Substitutions in a minibinder against terminase

The target was terminase, with this sequence: MARVKRETMRKRIEKDLMNQLKEKKIVGNHYADLIQDYLSLWDLKCVLFDDIEEIGIKVSGMHGPKSNPSITDLHKTNDRMIKILDALGLEASAEEQKTPSKPKSSAKDLT

The starting minibinder had this sequence: SSLASAGGKVSPSRAVLLRMEIEDLQYYLSLIEKDFRESGSPDGEKDLKDYKSDLAQYKKMLAQ

Modelled complex:
Amino acid sequence: MARVKRETMRKRIEKDLMNQLKEKKIVGNHYADLIQDYLSLWDLKCVLFDDIEEIGIKVSGMHGPKSNPSITDLHKTNDRMIKILDALGLEASAEEQKTPSKPKSSAKDLT
Amino acid sequence: SSLASAGGKVSPSRAVLLRMEIEDLQYYLSLIEKDFRESGSPDGEKDLKDYKSDLAQYKKMLAQ
């Protein structure tokens, strides 16, 4: 059940990012690579999430309990995902958004 | 009624993804805060700082 939801979510993320490129008429293999990098980091985030849920926030260390290393790796993964989203946004020109897109106010789906 | 259309430089797809990331970080932040409250460990303090920093950065990007 959780695996099916993640697969559906992954496809939505890919579609949303690809649609953003088409809408902005951005041409270049760099943007396709950025989308693939984001999806790969999202996959890694899911693996790190599963590790933290299974093992917990603390693990056994040489000098007693320590933070699960997956927590630090998750932070690094989030940092890189932030940078990719920012790069995808920074390359978009306000002039290329002449056609108004109407956001559907889908915030309900995320909460 | 409130001003719903502030900060129009964030695309709808980017804003949706940012909100998804914010939700995930808020969940993990709550777990880390509880653990830090109970243990007070230096590792927990660092993790708390790191996640708060990420959360603030995502919120800043969403407000743009």
């Amino acid at each position: 059940m959780a695996r099916v939801k993640r697969e559906t979510m992954r496809k939505r993320i890919e579609k949303d990012l690809m649609n953003q490129l088409k809408e902005k008429k951005i041409v270049g293999n760099h943007y396709a690579d950025l989308i693939q990098d984001y999806l790969s980091l999202w996959d890694l985030k899911c693996v790190l999430f599963d590790d933290i849920e299974e093992i917990g926030i603390k693990v056994s260390g040489m000098h007693g309990p320590k933070s699960n290393p997956s927590i630090t790796d998750l932070h690094k993964t989030n940092d890189r995902m932030i940078k990719i989203l920012d790069a995808l946004g920074l390359e978009a020109s306000a002039e290329e958004q002449k056609t108004p897109s109407k956001p559907k106010s889908s915030a309900k789906d995320l909460t | 009624s409130s001003l719903a259309s502030a900060g129009g430089k964030v695309s709808p797809s980017r804003a949706v993804l940012l909100r998804m990331e914010i939700e995930d970080l808020q969940y993990y932040l709550s777990l880390i805060e509880k653990d830090f409250r109970e243990s007070g460990s230096p590792d927990g303090e660092k993790d708390l700082k790191d996640y708060k920093s990420d959360l603030a950065q995502y919120k800043k990007m969403l407000a743009q």

All structures and all effects of substitutions described here came from computation, and none was measured in an experiment.

The first mutant, Y51E in helix 3 of the binder, was a poorer predicted binder than the starting design. The tyrosine had rested against I71 and L74 of the target, and with glutamate in its place the complex could not be modelled reliably. A charged carboxylate is costly to remove from water and probably made a poor replacement for a ring beside these aliphatic side chains. The starting design remained the current lead.

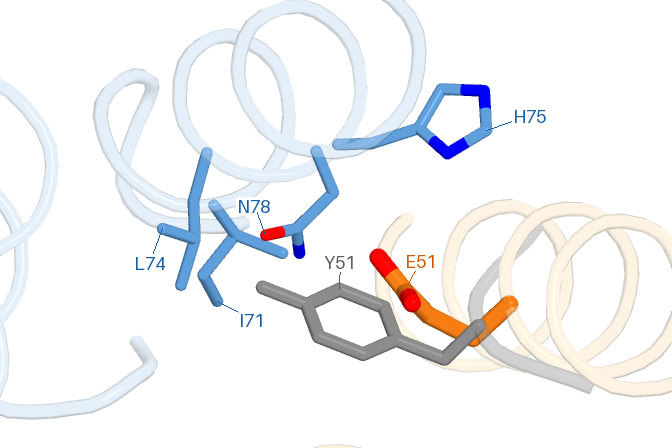
Y51E laid onto the earlier design's pose, with the old side chain in gray, the new one in orange, and target residues I71, L74, H75 and N78 in blue. Here and below, any dashes link polar atoms that lie close in one sampled model; the description keeps to bonds found in a majority of the models.

Y27A, in helix 2, also gave a poorer predicted binder and was set aside. Y27 had used its ring to contact target F49 and had formed a hydrogen bond with target E53. The methyl group of alanine has little reach and cannot form such a bond, which may explain why no dependable binding arrangement emerged.

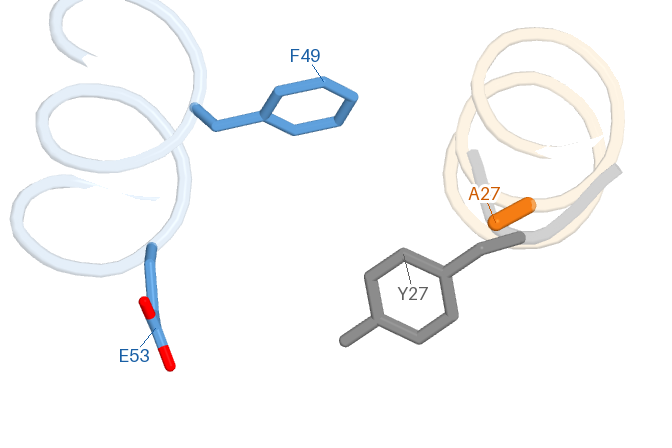
Y27A with target residues F49 and E53.

In the loop between helices 2 and 3, S41E produced a poorer predicted binder than the current lead. The serine had been hydrogen-bonded to target K58. Glutamate could in principle pair with that lysine, but the mutant's placement on the target was too uncertain to show any contacts. The longer side chain may have fitted badly where a short one was already within reach.

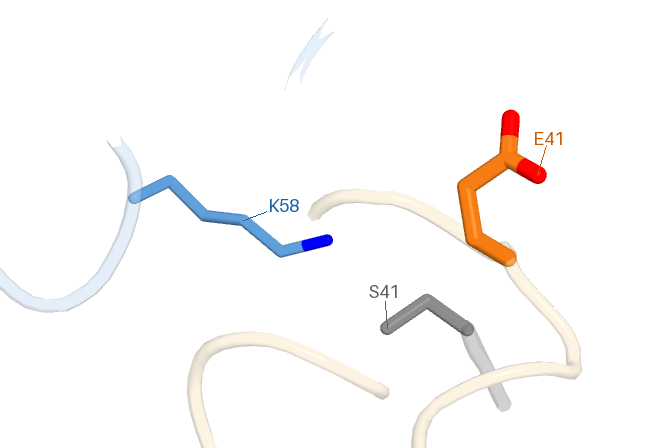
S41E with target residue K58.

Y51Q returned to helix 3 and was a poorer predicted binder as well. As with glutamate, the tyrosine's packing against target I71 and L74 gave way to an unreliable model. Because glutamine is neutral, charge alone could not account for both results, and loss of the aromatic surface was the likelier common cause.

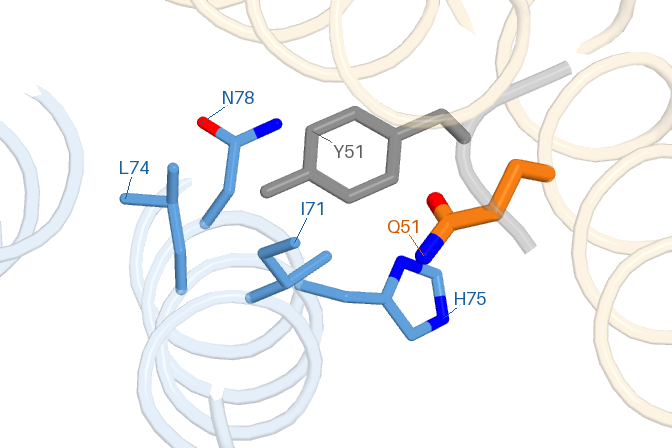
Y51Q with target residues I71, L74, H75 and N78.

Farther along helix 3, Y58F made a better predicted binder. The tyrosine had contacted target I82 and formed a hydrogen bond to the backbone of target N78. Phenylalanine gave up that bond and packed against both residues, while binder D43 gained a hydrogen bond to the backbone of target S67. A hydroxyl group at an interface must repay the cost of leaving water, and in this largely nonpolar patch it perhaps did not. The Y58F mutant became the current lead.

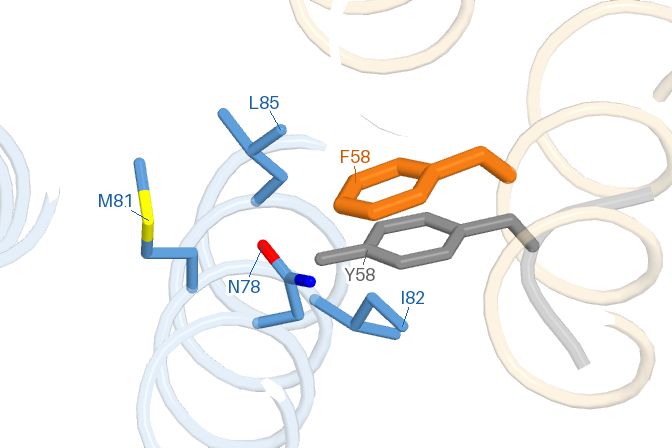
Y58F with target residues N78, M81, I82 and L85.

F58V, at the same position, left predicted binding about the same. Valine still touched target I82 but no longer reached N78. Elsewhere, binder Y51 gained a hydrogen bond to the backbone of target H75 and binder D54 met target I82, whereas binder M20 lost contact with target I13 and binder E21 lost its hydrogen bond to target Y38. These changes may have offset one another, and the site appeared to accept a smaller nonpolar group. The current lead kept F58.

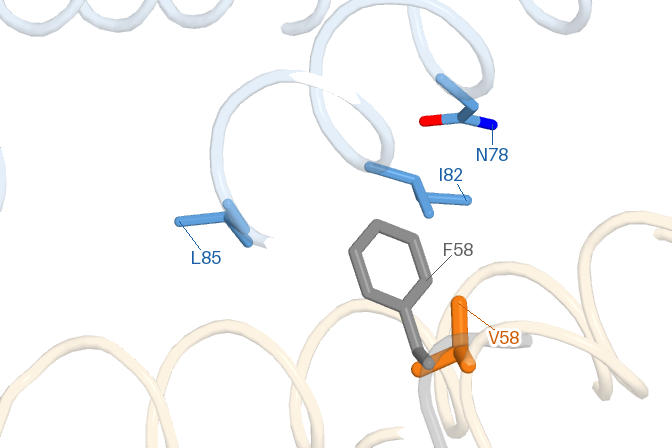
F58V with target residues N78, I82 and L85.

The helix 2 substitution V16R yielded a better predicted binder. Valine had made no consistent contact with the target, but the much longer arginine formed a salt bridge with target D16 and lay against target R12. This also brought like charges close together. The attraction to D16 and the added packing apparently outweighed that repulsion, and V16R joined Y58F in the current lead.

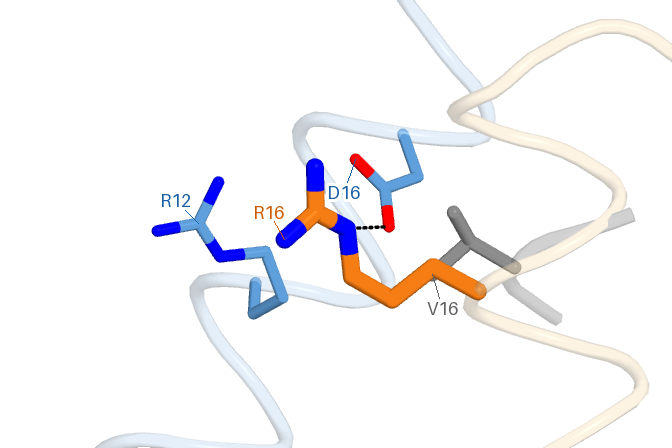
V16R with target residues R12 and D16.

With G44D, near the beginning of helix 3, the design again became a better predicted binder. Glycine had only grazed target K58 and S67, whereas aspartate formed a salt bridge with K58. Binder D35 lost its packing against that lysine, although it kept its own salt bridge. As at position 16, the gain probably came from placing a complementary charge at a position that had contributed little. G44D was carried forward with Y58F and V16R.

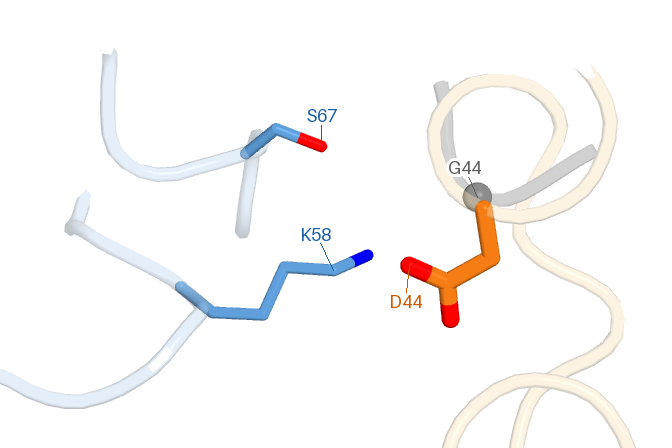
G44D with target residues K58 and S67.

The R14L mutant, altered early in helix 2, was neither a better nor a poorer predicted binder. In the current lead, R14 lay against target Q20 and formed hydrogen bonds to it and to the backbone of target L85. Leucine preserved only the packing. However, binder S11 gained hydrogen bonding to target Q20 and binder L17 gained contact with target I13, which may have compensated. Arginine was retained.

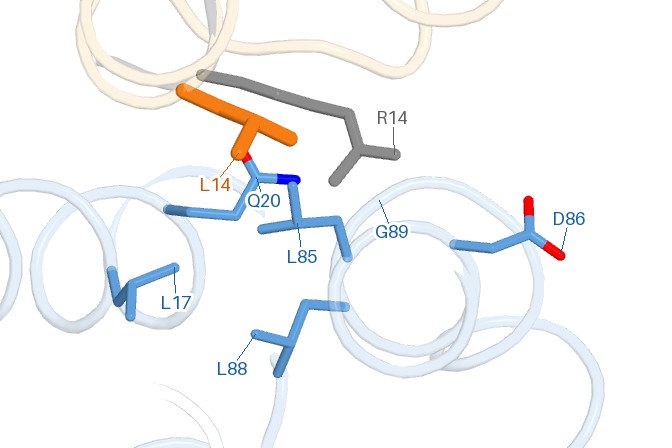
R14L with target residues L17, Q20, L85, D86, L88 and G89.

L31F, in helix 2, gave a poorer predicted binder and was not kept. Leucine and phenylalanine both contacted target I57, and farther away binder L17 exchanged its contact with target Y38 for one with target I13. These contacts did not clearly explain the decline, though the larger ring evidently found no additional partner.

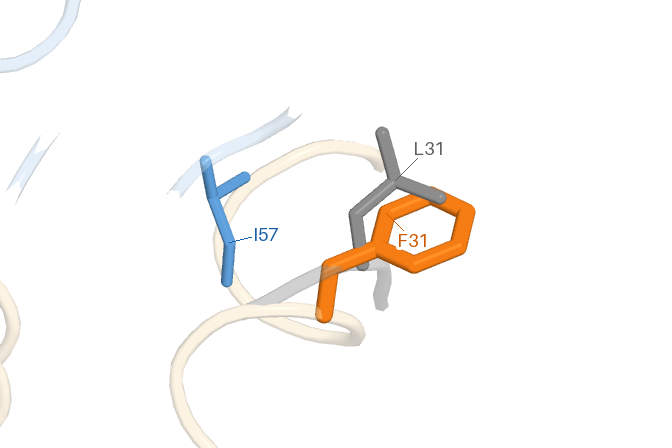
L31F with target residue I57.

R14Q resulted in a poorer predicted binder than the current lead. The binder was modelled in a different pose, with Q14 against target I57 instead of the arginine's partners, Q20 and L85. Since leucine had been tolerated, loss of the positive charge was an insufficient explanation. Glutamine may have offered neither the reach of arginine nor the nonpolar surface of leucine, but the change of pose made any local interpretation tentative.

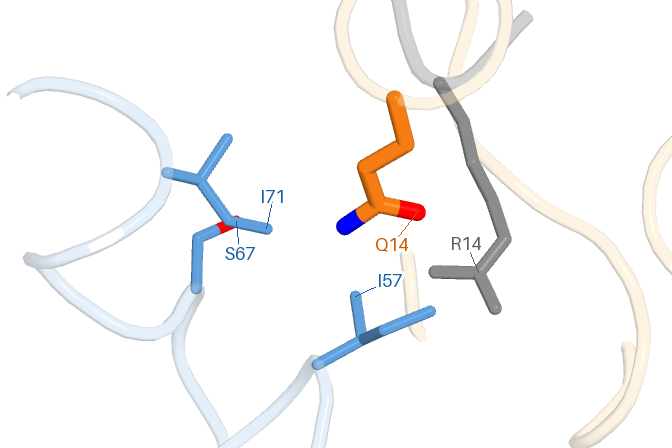
R14Q, with the old binder laid onto the new pose, beside target residues I57, S67 and I71.

The charge reversal E21K, in helix 2, made a far poorer predicted binder. Glutamate had formed a hydrogen bond with target Y38 and a salt bridge with target K45. Lysine made neither, instead bonding to target N78 and lying against target M81. Nearby contacts also shifted: binder D24 left target F49 and paired with K45, binder L17 traded target Y38 for I13 and D16, and binder Y28 lost target I52. The likely cause was the replacement of a well-matched acid by a group that K45 would repel. E21 stayed in the current lead.

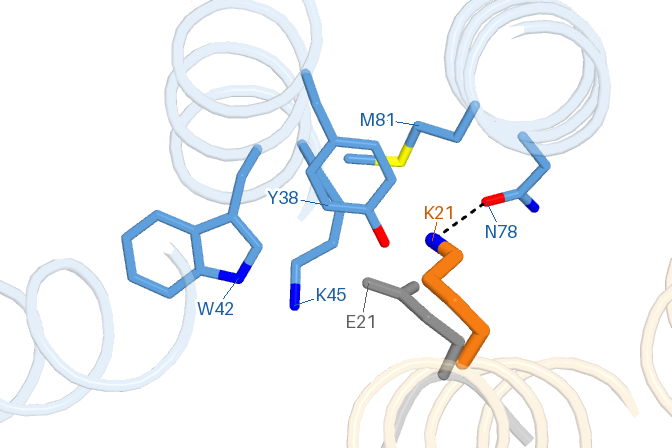
E21K with target residues Y38, W42, K45, N78 and M81.

Y28M, also in helix 2, gave a comparable predicted binder. Methionine covered the same target residues as tyrosine, namely F49, I52 and L74, suggesting that a flexible nonpolar chain could stand in for the ring. Binder L17 shifted from target Y38 to I13 and D16, binder D24 gained packing against target K45, and binder I32 lost contact with target I71. The substitution was not adopted.

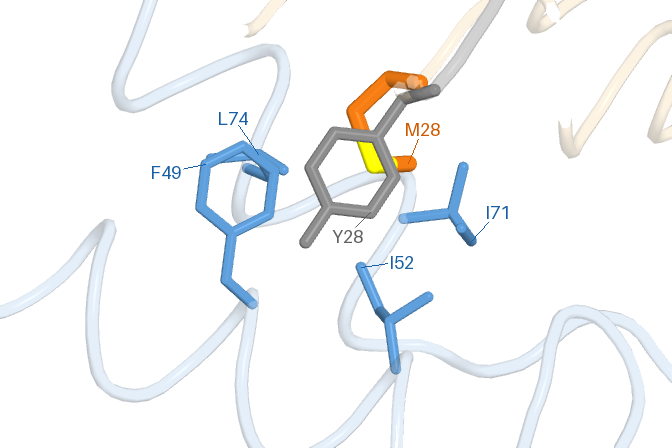
Y28M with target residues F49, I52, I71 and L74.

Predicted binding was essentially unchanged by R14F. Phenylalanine could not reproduce the arginine's hydrogen bonds, but it packed against target Q20 and L85, and binder L17 gained contact with target I13. Taken with the leucine and glutamine mutants, this suggested that nonpolar bulk could make up for the polar contacts of R14. The current lead was left as it was.

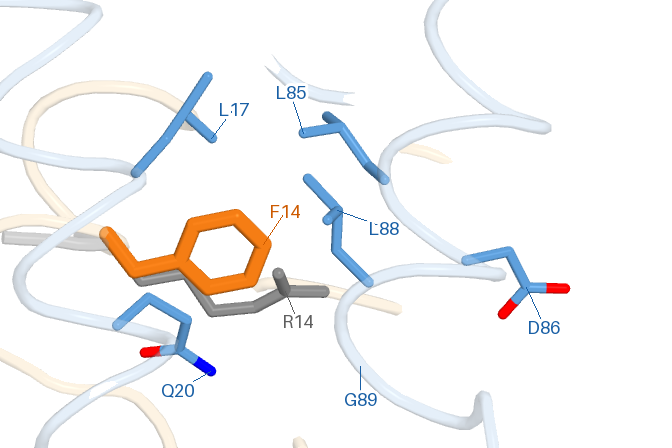
R14F with target residues L17, Q20, L85, D86, L88 and G89.

Enlarging a helix 3 ring through Y51W produced a poorer predicted binder. In the current lead, Y51 contacted target I71, L74 and H75 and was hydrogen-bonded to the backbone of I71. Tryptophan kept all but the H75 contact. Meanwhile, binder Y28 left target L74 to pack and hydrogen-bond with target E53, and binder I32 gained contact with target I57. The bulkier ring may have disturbed its neighbours. With glutamate and glutamine also unfavorable, the site seemed to suit the particular size and shape of tyrosine.

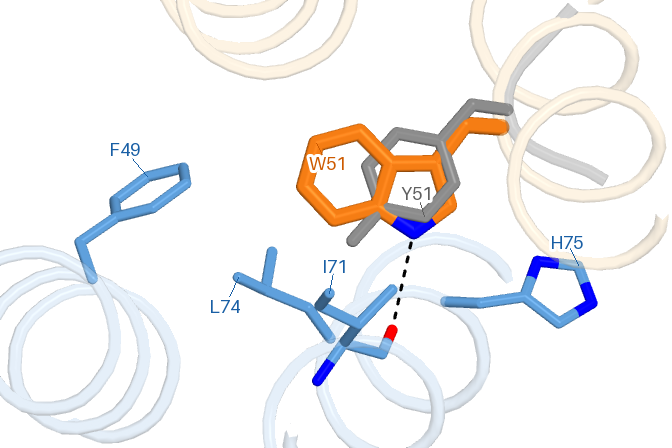
Y51W with target residues F49, I71, L74 and H75.

The Y28Q mutant was about as good a predicted binder as the current lead, which it did not replace. Its pose differed, however, and Q28 lay against target M9 instead of the patch formed by F49, I52 and L74. The similar outcome therefore did not show that glutamine suited the tyrosine's nonpolar site.

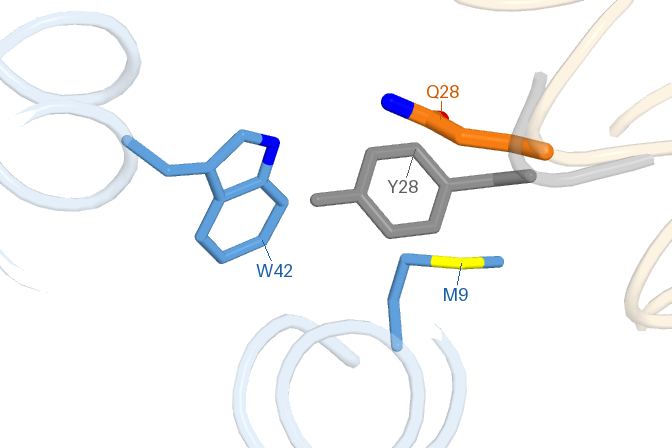
Y28Q, with the old binder laid onto the new pose, beside target residues M9 and W42.

I32N, in helix 2, was a far poorer predicted binder. Isoleucine had packed against target I71, and the asparagine mutant could not be placed on the target with confidence. Y28M had lost the same contact without penalty, so that loss alone seemed too small a cause. Asparagine is polar and a weak helix former, and it may have disrupted both the nonpolar surface and the binder's own structure.

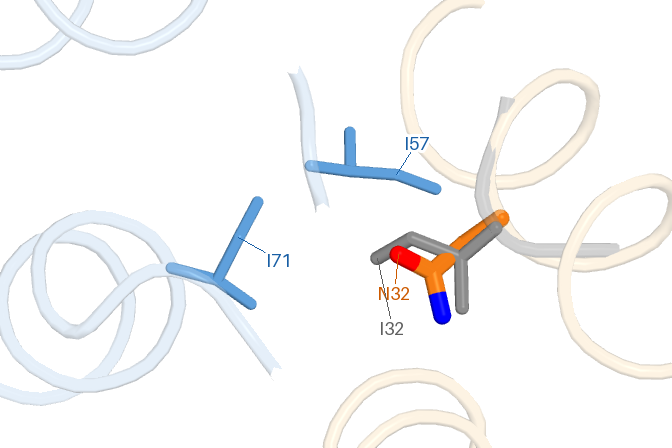
I32N laid onto the earlier design's pose, with target residues I57 and I71.

The best design overall combined V16R, G44D and Y58F. It was a far better predicted binder than the starting design, and its interface was modelled with confidence. Its sequence was: SSLASAGGKVSPSRARLLRMEIEDLQYYLSLIEKDFRESGSPDDEKDLKDYKSDLAQFKKMLAQ

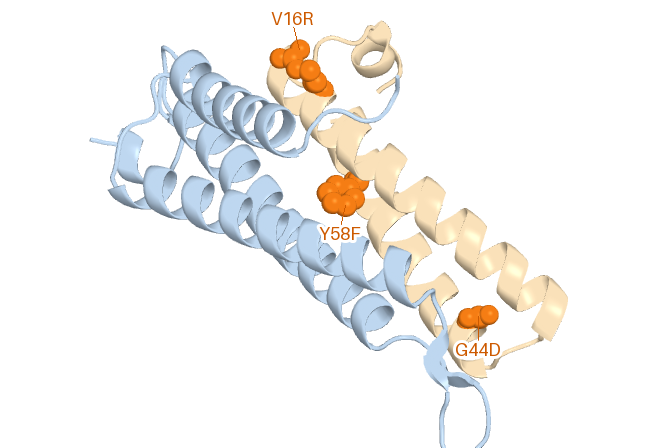
The whole final complex, with the target in pale blue, the binder in pale orange, and the side chains from V16R, G44D and Y58F as orange spheres.

For this target, the predictions favored nonpolar packing from helices 2 and 3, supported by complementary charges. Binder I32 and Y51 served the surface around target I71, with tyrosine preferred over every alternative tried at position 51. Leucine was preferred to phenylalanine at position 31, and position 58 did best with a fully nonpolar residue, phenylalanine or valine, against target I82. The favored charges were binder E21 facing target Y38 and K45, binder R16 facing target D16, and binder D44 joining D35 and the small, polar S41 around target K58.

There was more freedom at binder position 14, which accepted arginine, leucine or phenylalanine, and at position 28, where tyrosine or methionine covered the same patch. The predictions argued most strongly against lysine at position 21 and asparagine at 32. They also disfavored glutamine at 14, glutamate at 41, a nonaromatic polar residue or a larger ring at 51 and, at least in the starting design, trimming Y27 to alanine.